# Side-chain edits in a minibinder against a fungal carbonic anhydrase

The target was a carbonic anhydrase from sordariomyceta.

Target sequence: MPSSPTVQELLKRNAQSAKNHEPIPTLTEISQLPAEQQLPMPKWFIVSCCDNRIDPFEILGLEKWDAVVVRSCAGRIAPQMQNLLFLDNVLHFTDVMIMHHTDCSAELFKNDDLRDILKERAPEESATIEELRLPGFDE

Starting binder sequence: GDFRIYPKGDYLYIEVNDKEERLPIKSDDVEVHPAVVPRGKDPDDKNSLLVYLIRIKKEILLKLYLEQ

Predicted structure:
């Protein structure tokens, strides 16, 4: 199995990918475009599970301006609602898409099991741990 | 374990490990579409990942959220 990359390896990968990078406009440059050249505003707010096997850009063939994509454990929308509200004020989304999948890790790891692990590590924080909002399907 | 999302009657349901739960979302407010991420060559294989694409109009989602 390949080992996890170091920060230095990730920076090397960035240097390589930057060679093929197309320029990205600043917000000022976007705001100054003539009406006929305006970039399409993303109309979709997409919430996907964090599972690396699920890549919304790949699965849906998304182009850069099609959507705002956020990731949330178990594909939960609730933790992302603040982001949706904030960005909707600027972008005025029309649609939200939630991407769930089978074989999700949240089916294997229960919230109460995680709470037990956390309480074992930090028993003095047990009350705080009981009140954590966790993404497992047992809640 | 098993994980499915589907409309049933007036509401959307989720099933996890043979336990079904009704979601507080009317089936008419959402669209549910399957997509497949195959583990192998056959997307109908039981080992394939099924992705559920749940579309809801943003205004409906905000109404449901603010009413909670």
């Amino acid at each position: 199995m390949p080992s996890s990359p170091t920060v230095q390896e990730l920076l090397k990968r960035n240097a390589q990918s930057a060679k093929n990078h197309e320029p990205i406009p600043t917000l000022t440059e976007i705001s100054q475009l003539p009406a006929e050249q305006q970039l399409p505003m993303p109309k979709w707010f997409i919430v996907s599970c964090c599972d690396n096997r699920i890549d919304p850009f790949e699965i849906l063939g998304l182009e850069k301006w099609d959507a705002v994509v956020v990731r949330s454990c178990a594909g939960r929308i609730a933790p992302q609602m603040q982001n949706l509200l904030f960005l909707d004020n600027v972008l005025h989304f029309t649609d939200v898409m939630i991407m769930h999948h089978t074989d999700c890790s949240a089916e294997l790891f229960k919230n109460d099991d995680l709470r037990d692990i956390l309480k074992e590590r930090a028993p003095e924080e047990s009350a705080t741990i009981e009140e954590l909002r966790l993404p497992g399907f047992d809640e | 374990g098993d994980f499915r999302i589907y409309p049933k009657g007036d509401y959307l349901y989720i099933e996890v490990n043979d336990k079904e739960e009704r979601l507080p979302i009317k089936s008419d407010d959402v669209e549910v579409h399957p997509a497949v991420v195959p583990r192998g060559k056959d997307p109908d294989d039981k080992n394939s990942l099924l992705v559920y694409l749940i579309r809801i109009k943003k205004e409906i989602l905000l109404k449901l959220y603010l009413e909670q």

All structures and outcomes below come from a structural model and, however plausible, are predictions that have not been checked by experiment.

## L61R+L62A

The L61R+L62A mutant was predicted to bind more weakly than the starting design, which served as the reference. In the binder's helix, Leu61 had rested against the target's Ile77, Met81 and Val96, and Leu62 against Leu85. Arg61 kept only Val96 of that set, adding a salt bridge to the target's Asp88 and hydrogen bonds to the backbone of Phe93 and Thr94. Ala62 made no lasting contact. The new polar bonds apparently did not repay the lost hydrophobic packing, and both edits were dropped.

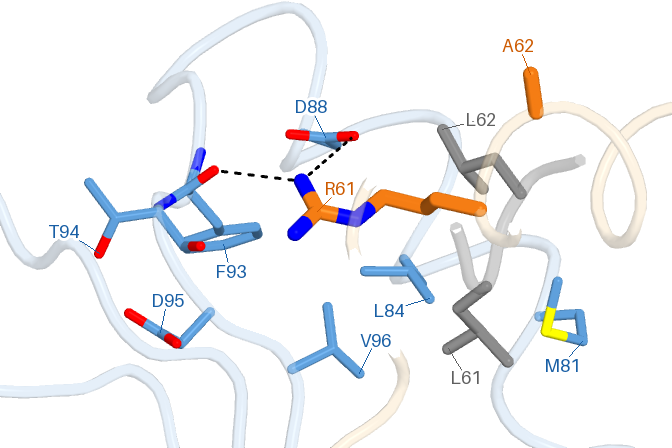
L61R+L62A near the target's Met81, Leu84, Asp88 and Phe93 to Val96, with old side chains in gray, new ones in orange and target residues in blue. The close-ups each come from a single predicted structure, whose polar contacts are dashed; the text counts only contacts that most of the models share.

## L50S+L62R

With L50S+L62R, the modelled interaction was essentially unchanged, and the reference stayed. Ser50, in a binder loop, preserved the leucine's hydrogen bonds to the target's Thr102, as expected for bonds made through the backbone. Arg62 still lay against the target's Leu85, probably using its aliphatic stem, and formed a salt bridge with Asp88. Any benefit may have been offset at the binder's Lys58, which lost its backbone bond to the target's Thr94 and some packing.

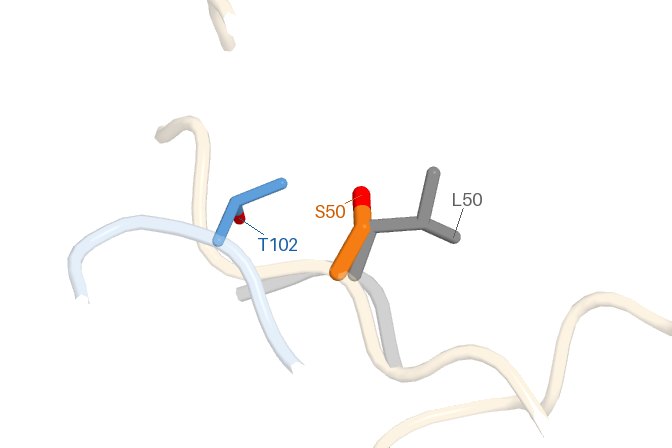
L50S beside the target's Thr102.

## G1D

G1D made no appreciable difference to the score and was not kept. The backbone of the binder's Gly1 had formed a hydrogen bond with the target's Glu107, whereas Asp1 only grazed that residue. This bond at the tip of the chain seemed dispensable.

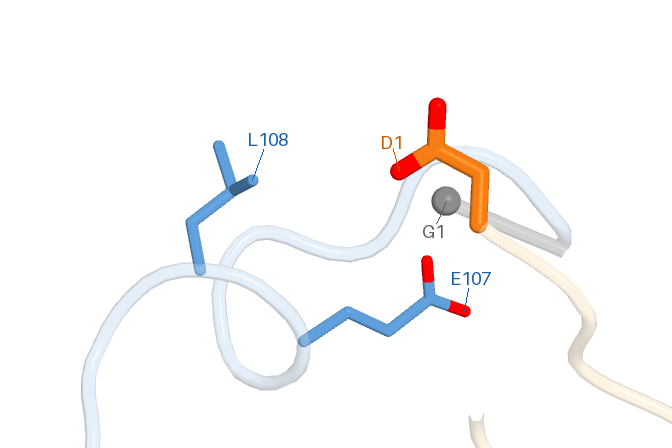
G1D near the target's Glu107 and Leu108.

## L53K+I54P

The modelled interaction got weaker with L53K+I54P, so the pair was discarded. Both positions lay in the binder's fifth strand, which paired with the target strand running from Val96 to His100. Leu53 had packed against the target's Leu60, Met97 and Met99; Lys53 lost Met99 and brought a charge into nonpolar surroundings. Pro54 retained a backbone bond to the target's Ile98 and touched Ile98 and His100, but proline lacks the amide hydrogen needed for full strand pairing. Either edit could have been responsible.

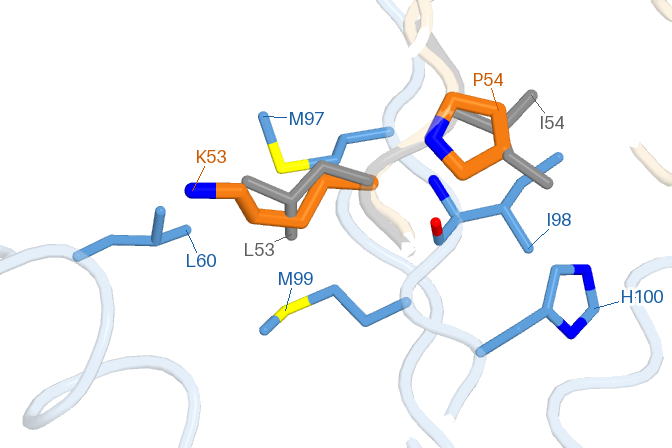
L53K+I54P with the target's Leu60 and Met97 to His100.

## I5L+Y52N

The I5L+Y52N mutant was predicted to bind much more tightly and became the reference. In the binder's first strand, Ile5 had touched the target's His100, while Leu5 reached Ile77 and Ile98. Asn52, in the fifth strand, maintained the tyrosine's backbone bond to His100.

Nearby, the binder's Phe3 left the target's His100 and Phe137 and gained Ile77 and Ala78, and the backbone of binder Gly1 bonded to the target's Arg133. The first strand thus appeared to settle onto a hydrophobic patch, perhaps helped by removal of the bulky tyrosine. Neither edit was tested alone, so the gain belonged to the pair.

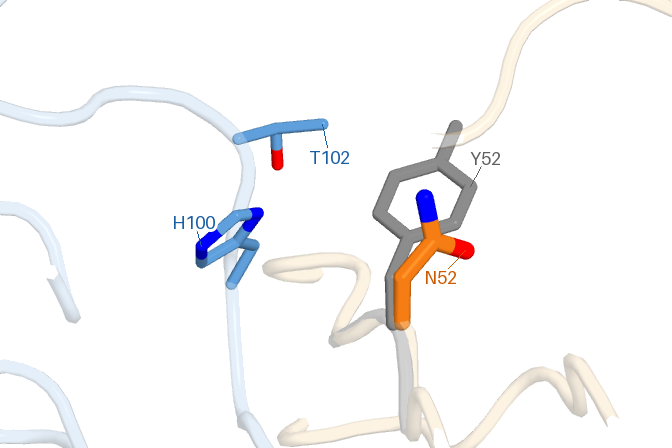
Y52N with the target's His100 and Thr102.

## R4Y+L50V

R4Y+L50V scored about level with the reference and was set aside. The binder's Arg4 had sat close to the like-charged Arg76 of the target while hydrogen bonding to the backbone of Glu139. Tyr4 removed that repulsion and lay against Arg76 and His100, but gave up Glu139, possibly an even trade. Binder Val50 kept the backbone bonds to the target's Thr102 without the leucine's packing.

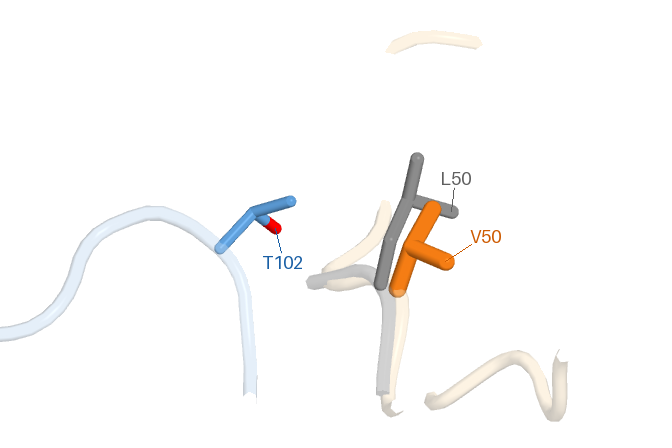
L50V next to the target's Thr102.

## N52I

Predicted binding hardly moved with N52I, and the reference retained asparagine. Ile52 made the same backbone bond to the target's His100, although the binder's Leu5 and Ile54 lost some packing. Since a polar and a nonpolar residue served equally, the main chain probably supplied the useful contact here.

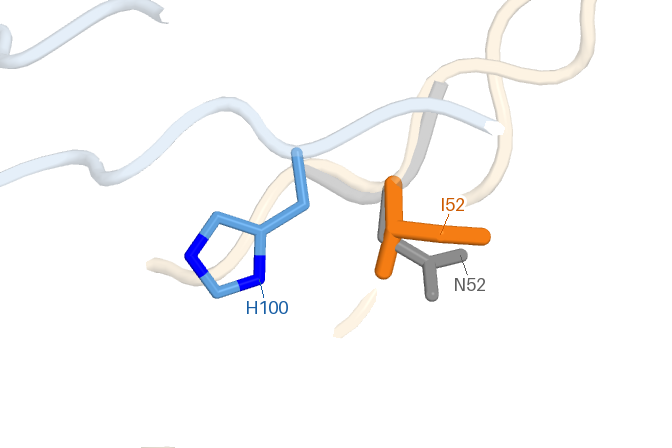
N52I alongside the target's His100.

## D2L+L50S

The D2L+L50S mutant was comparable to the reference by the score and was not adopted. The binder's Asp2 had formed a salt bridge with the target's Arg133, which Leu2 merely brushed. Binder Ser50 preserved the backbone bonds to the target's Thr102 and replaced packing with a further hydrogen bond, while binder Ser48 also bonded to Thr102. Either the salt bridge mattered little or these additions compensated for it.

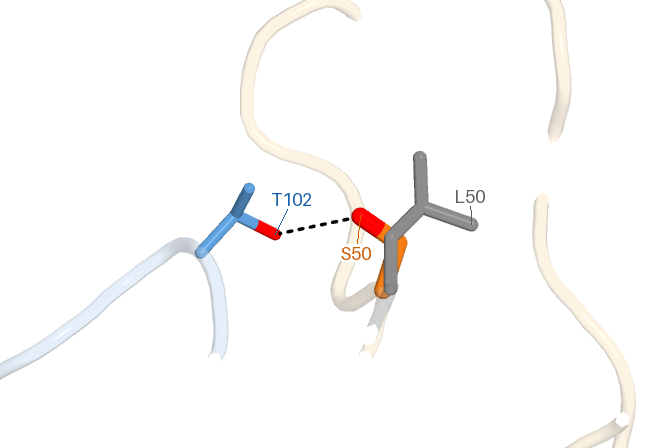
L50S and the target's Thr102.

## L50N+Y65L

L50N+Y65L made the modelled interaction far weaker, leaving the reference in place. Binder Asn50 held the backbone bonds to the target's Thr102 but no longer packed against it. In the helix, Leu65 touched the target's Met81, as Tyr65 had. Elsewhere, the binder's Phe3 lost the target's Ala78 and Met81, and Gly1 lost Arg133. The earlier tolerance of serine and valine at position 50 cast some suspicion on the loss of the tyrosine ring, but the contacts did not settle the cause.

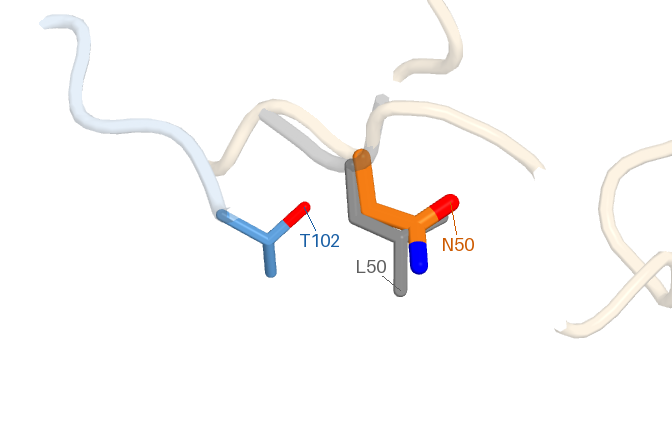
L50N at the target's Thr102.

## L61M+L62F

The L61M+L62F mutant was far inferior by the score and was rejected. In the reference, the binder's Leu61 touched the target's Val96, and Leu62 touched Leu84 and Leu85. The model could not place the mutant on the target with confidence, so its contacts could not be interpreted. Both replacements were hydrophobic, which suggested that shape also mattered on this helix face.

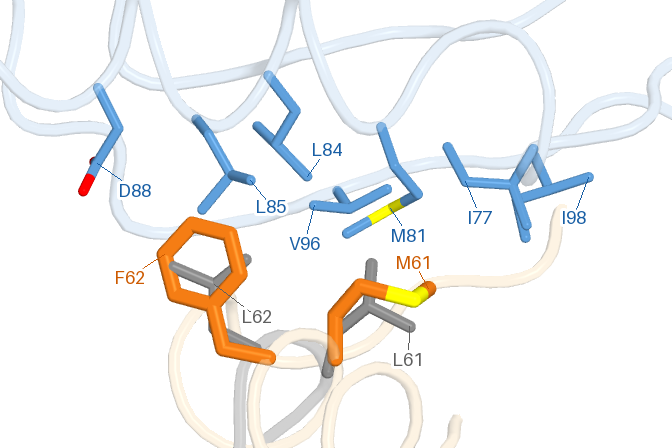
L61M+L62F with the target's Ile77, Met81, Leu84, Leu85, Asp88, Val96 and Ile98.

## V51L

V51L was predicted to bind more weakly and was not carried forward. Val51, in the binder's fifth strand, had packed against the target's Met99; the longer leucine met the target's Ile54 and His101 instead. The binder's Leu53 also lost contact with the target's Leu60. The compact, β-branched valine probably fitted better between its neighbours and was better suited to a strand.

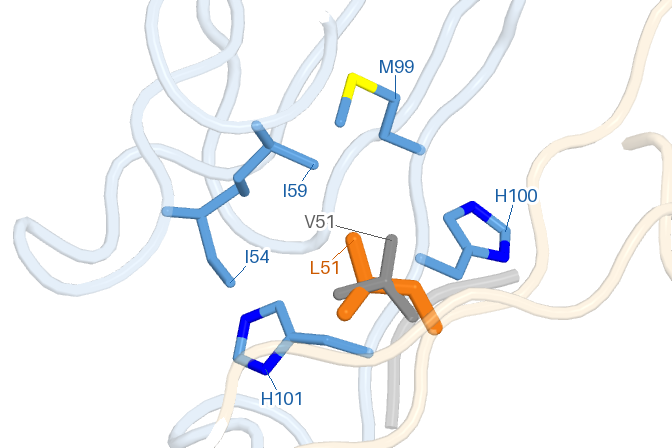
V51L among the target's Ile54, Ile59, Met99, His100 and His101.

## V37T+K58P

Predicted binding became much weaker with V37T+K58P, and neither edit was retained. Thr37, in a binder loop, touched the target's Ile59 just as valine had. In the binder's helix, Lys58 had made a salt bridge with the target's Asp88 and hydrogen bonds to the backbone of Phe93 and Thr94. Pro58 still packed along Phe93 to Val96 but lost all these polar links, and the binder's Phe3 slipped off the target's Ile77 and Ala78. Proline was the likelier cause, though it was not isolated.

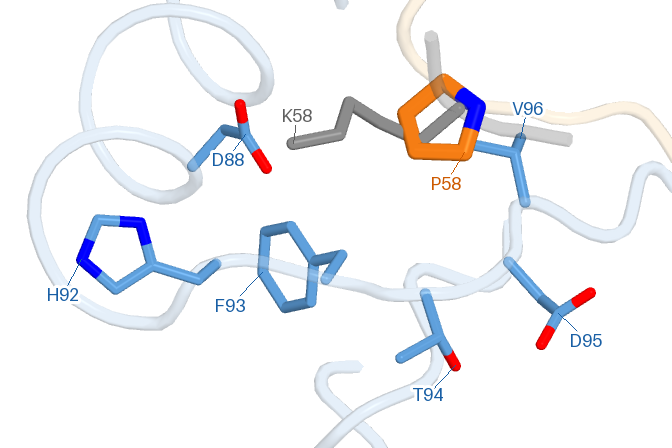
K58P with the target's Asp88 and His92 to Val96.

## F3I

The modelled interaction got stronger with F3I, and this mutant became the reference. Ile3, in the binder's first strand, touched the same target residues as phenylalanine: Ile77, Ala78 and Met81. Binder Leu5 even lost its contact with Ile77, so added contacts did not explain the gain. A smaller, β-branched side chain may have fitted the patch more comfortably or steadied the strand.

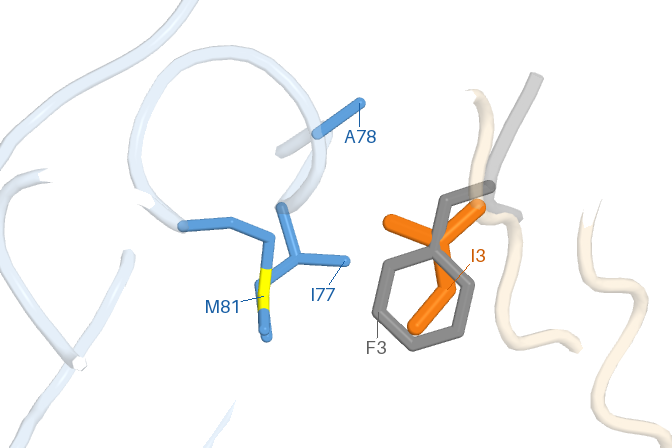
F3I against the target's Ile77, Ala78 and Met81.

## K57P

K57P was inferior by the score, so lysine stayed. At the end of the binder's fifth strand, both lysine and proline only skimmed the target's Thr94 and Asp95, and the contacts offered no explanation. Proline may have strained the backbone leading into the helix.

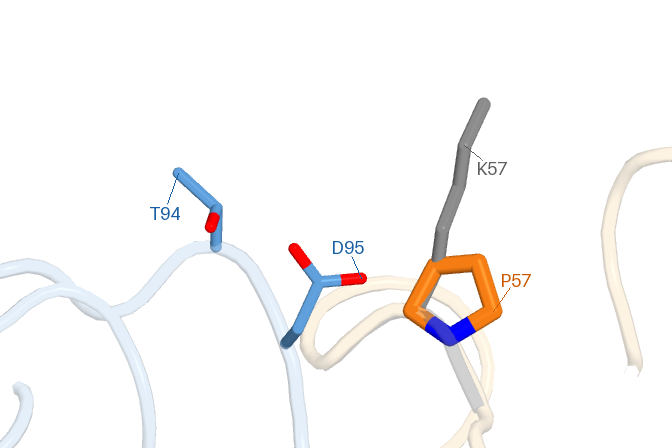
K57P near the target's Thr94 and Asp95.

## N52I with Ile3 present

Applied to the updated reference, N52I again left predicted binding about the same and was not kept. The backbone bond from binder position 52 to the target's His100 persisted, while binder Leu53 lost the target's Leu60. The result reinforced the view that asparagine's side chain was not specifically required.

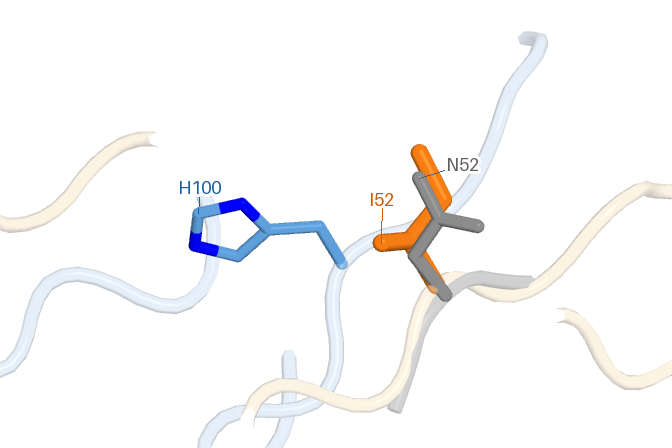
N52I beside the target's His100.

## K58L+L61F

The K58L+L61F mutant was predicted to bind far more weakly and was discarded. Binder Leu58 kept the backbone bond to the target's Thr94 but could reproduce neither lysine's salt bridge with Asp88 nor its hydrogen bond to Phe93. Binder Phe61 exchanged the target's Val96 for Ile77, Met81 and Leu84, while the neighbouring binder Leu62 lost Leu84 and Leu85. Removing the charged anchor and crowding the helix face could both have contributed.

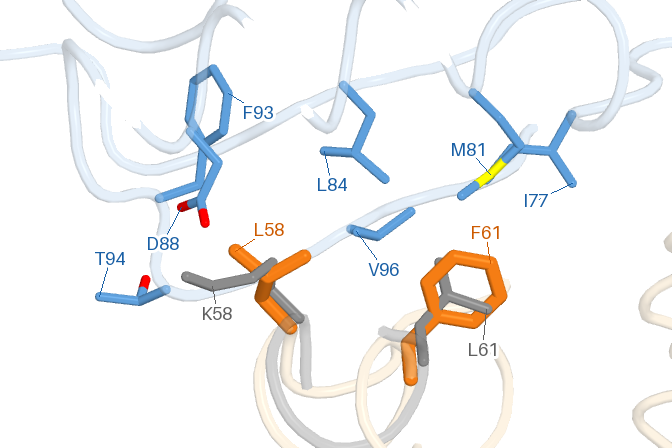
K58L+L61F with the target's Ile77, Met81, Leu84, Asp88, Phe93, Thr94 and Val96.

## L53K+K57P

With L53K+K57P the modelled interaction became much weaker, and the reference stood. Binder Lys53 stayed against the target's Met97 and Met99 but lost Leu60, while Pro57 remained at the fringe of the interface. Because K57P alone had cost less against the same reference, the lysine probably added its own penalty, consistent with placing a charge among hydrophobic side chains.

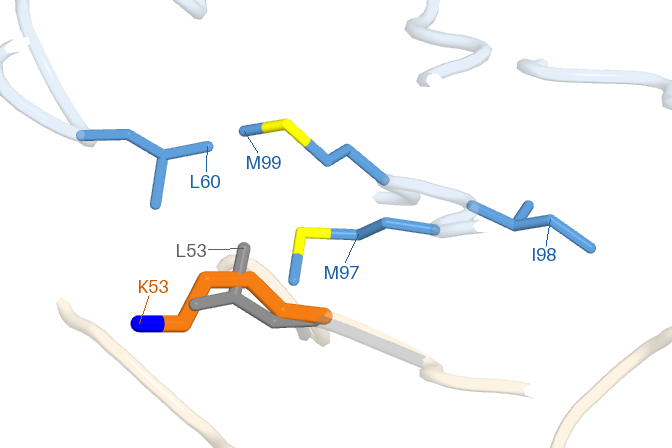
L53K facing the target's Leu60, Met97, Ile98 and Met99.

## L49Y+L53F

L49Y+L53F was inferior by the score and was dropped. In the binder loop, Tyr49 kept the leucine's contacts with the target's Arg53 and Ile54 but lost His101. Binder Phe53 retained the target's Leu60, Met97 and Met99 and added Ile59. The wider reach brought no net benefit, perhaps because one or both rings fitted less well than leucine.

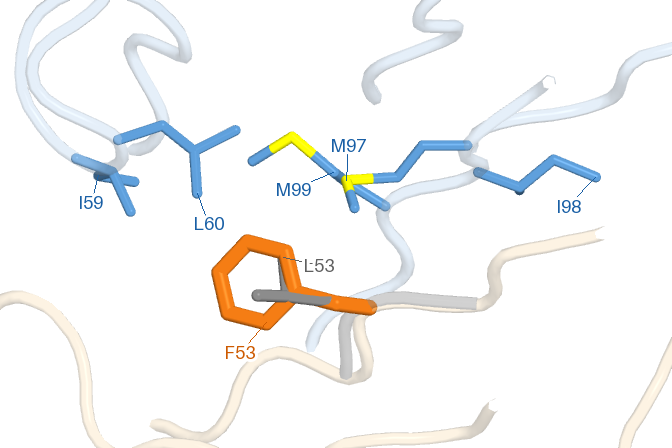
L53F with the target's Ile59, Leu60, Met97, Ile98 and Met99.

## The resulting design

The best design carried F3I+I5L+Y52N. It was predicted to bind much more tightly than the starting design, and its interface was modelled with confidence.

Final binder sequence: GDIRLYPKGDYLYIEVNDKEERLPIKSDDVEVHPAVVPRGKDPDDKNSLLVNLIRIKKEILLKLYLEQ

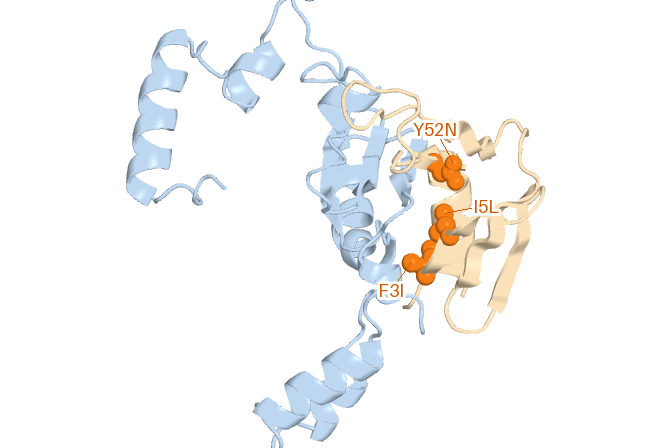
The whole final complex, with the target in pale blue, the binder in pale orange and side chains that differ from the start as orange spheres.

## What the predictions favored

The predictions favored a binder that paired with the target's strand, with binder positions 50, 52, 54 and 56 making backbone bonds to the target's Thr102, His100, Ile98 and Val96. Side-chain choice had some freedom at position 50 (leucine, serine or valine) and position 52 (asparagine or isoleucine).

Around this pairing, the model preferred moderately sized aliphatic side chains. Binder Ile3 covered the target's Ile77, Ala78 and Met81, Leu5 met Ile98, Val51 met Met99, and Leu53 lay on Leu60, Met97 and Met99. In the helix, binder Leu61, Leu62 and Tyr65 covered the target's Val96, Leu84, Leu85 and Met81, although arginine was tolerated at position 62. The clearest polar anchor was binder Lys58, reaching the target's Asp88 and the backbone of Phe93. Binder Arg55 also paired with the target's Asp95 but was never varied.

The predictions argued against proline at binder position 57, leucine at 51 and a charge at 53. On the evidence of paired edits only, they also disfavored proline at 54, replacing Lys58, Leu61 or Tyr65, and aromatic rings at 49, 53 or 62.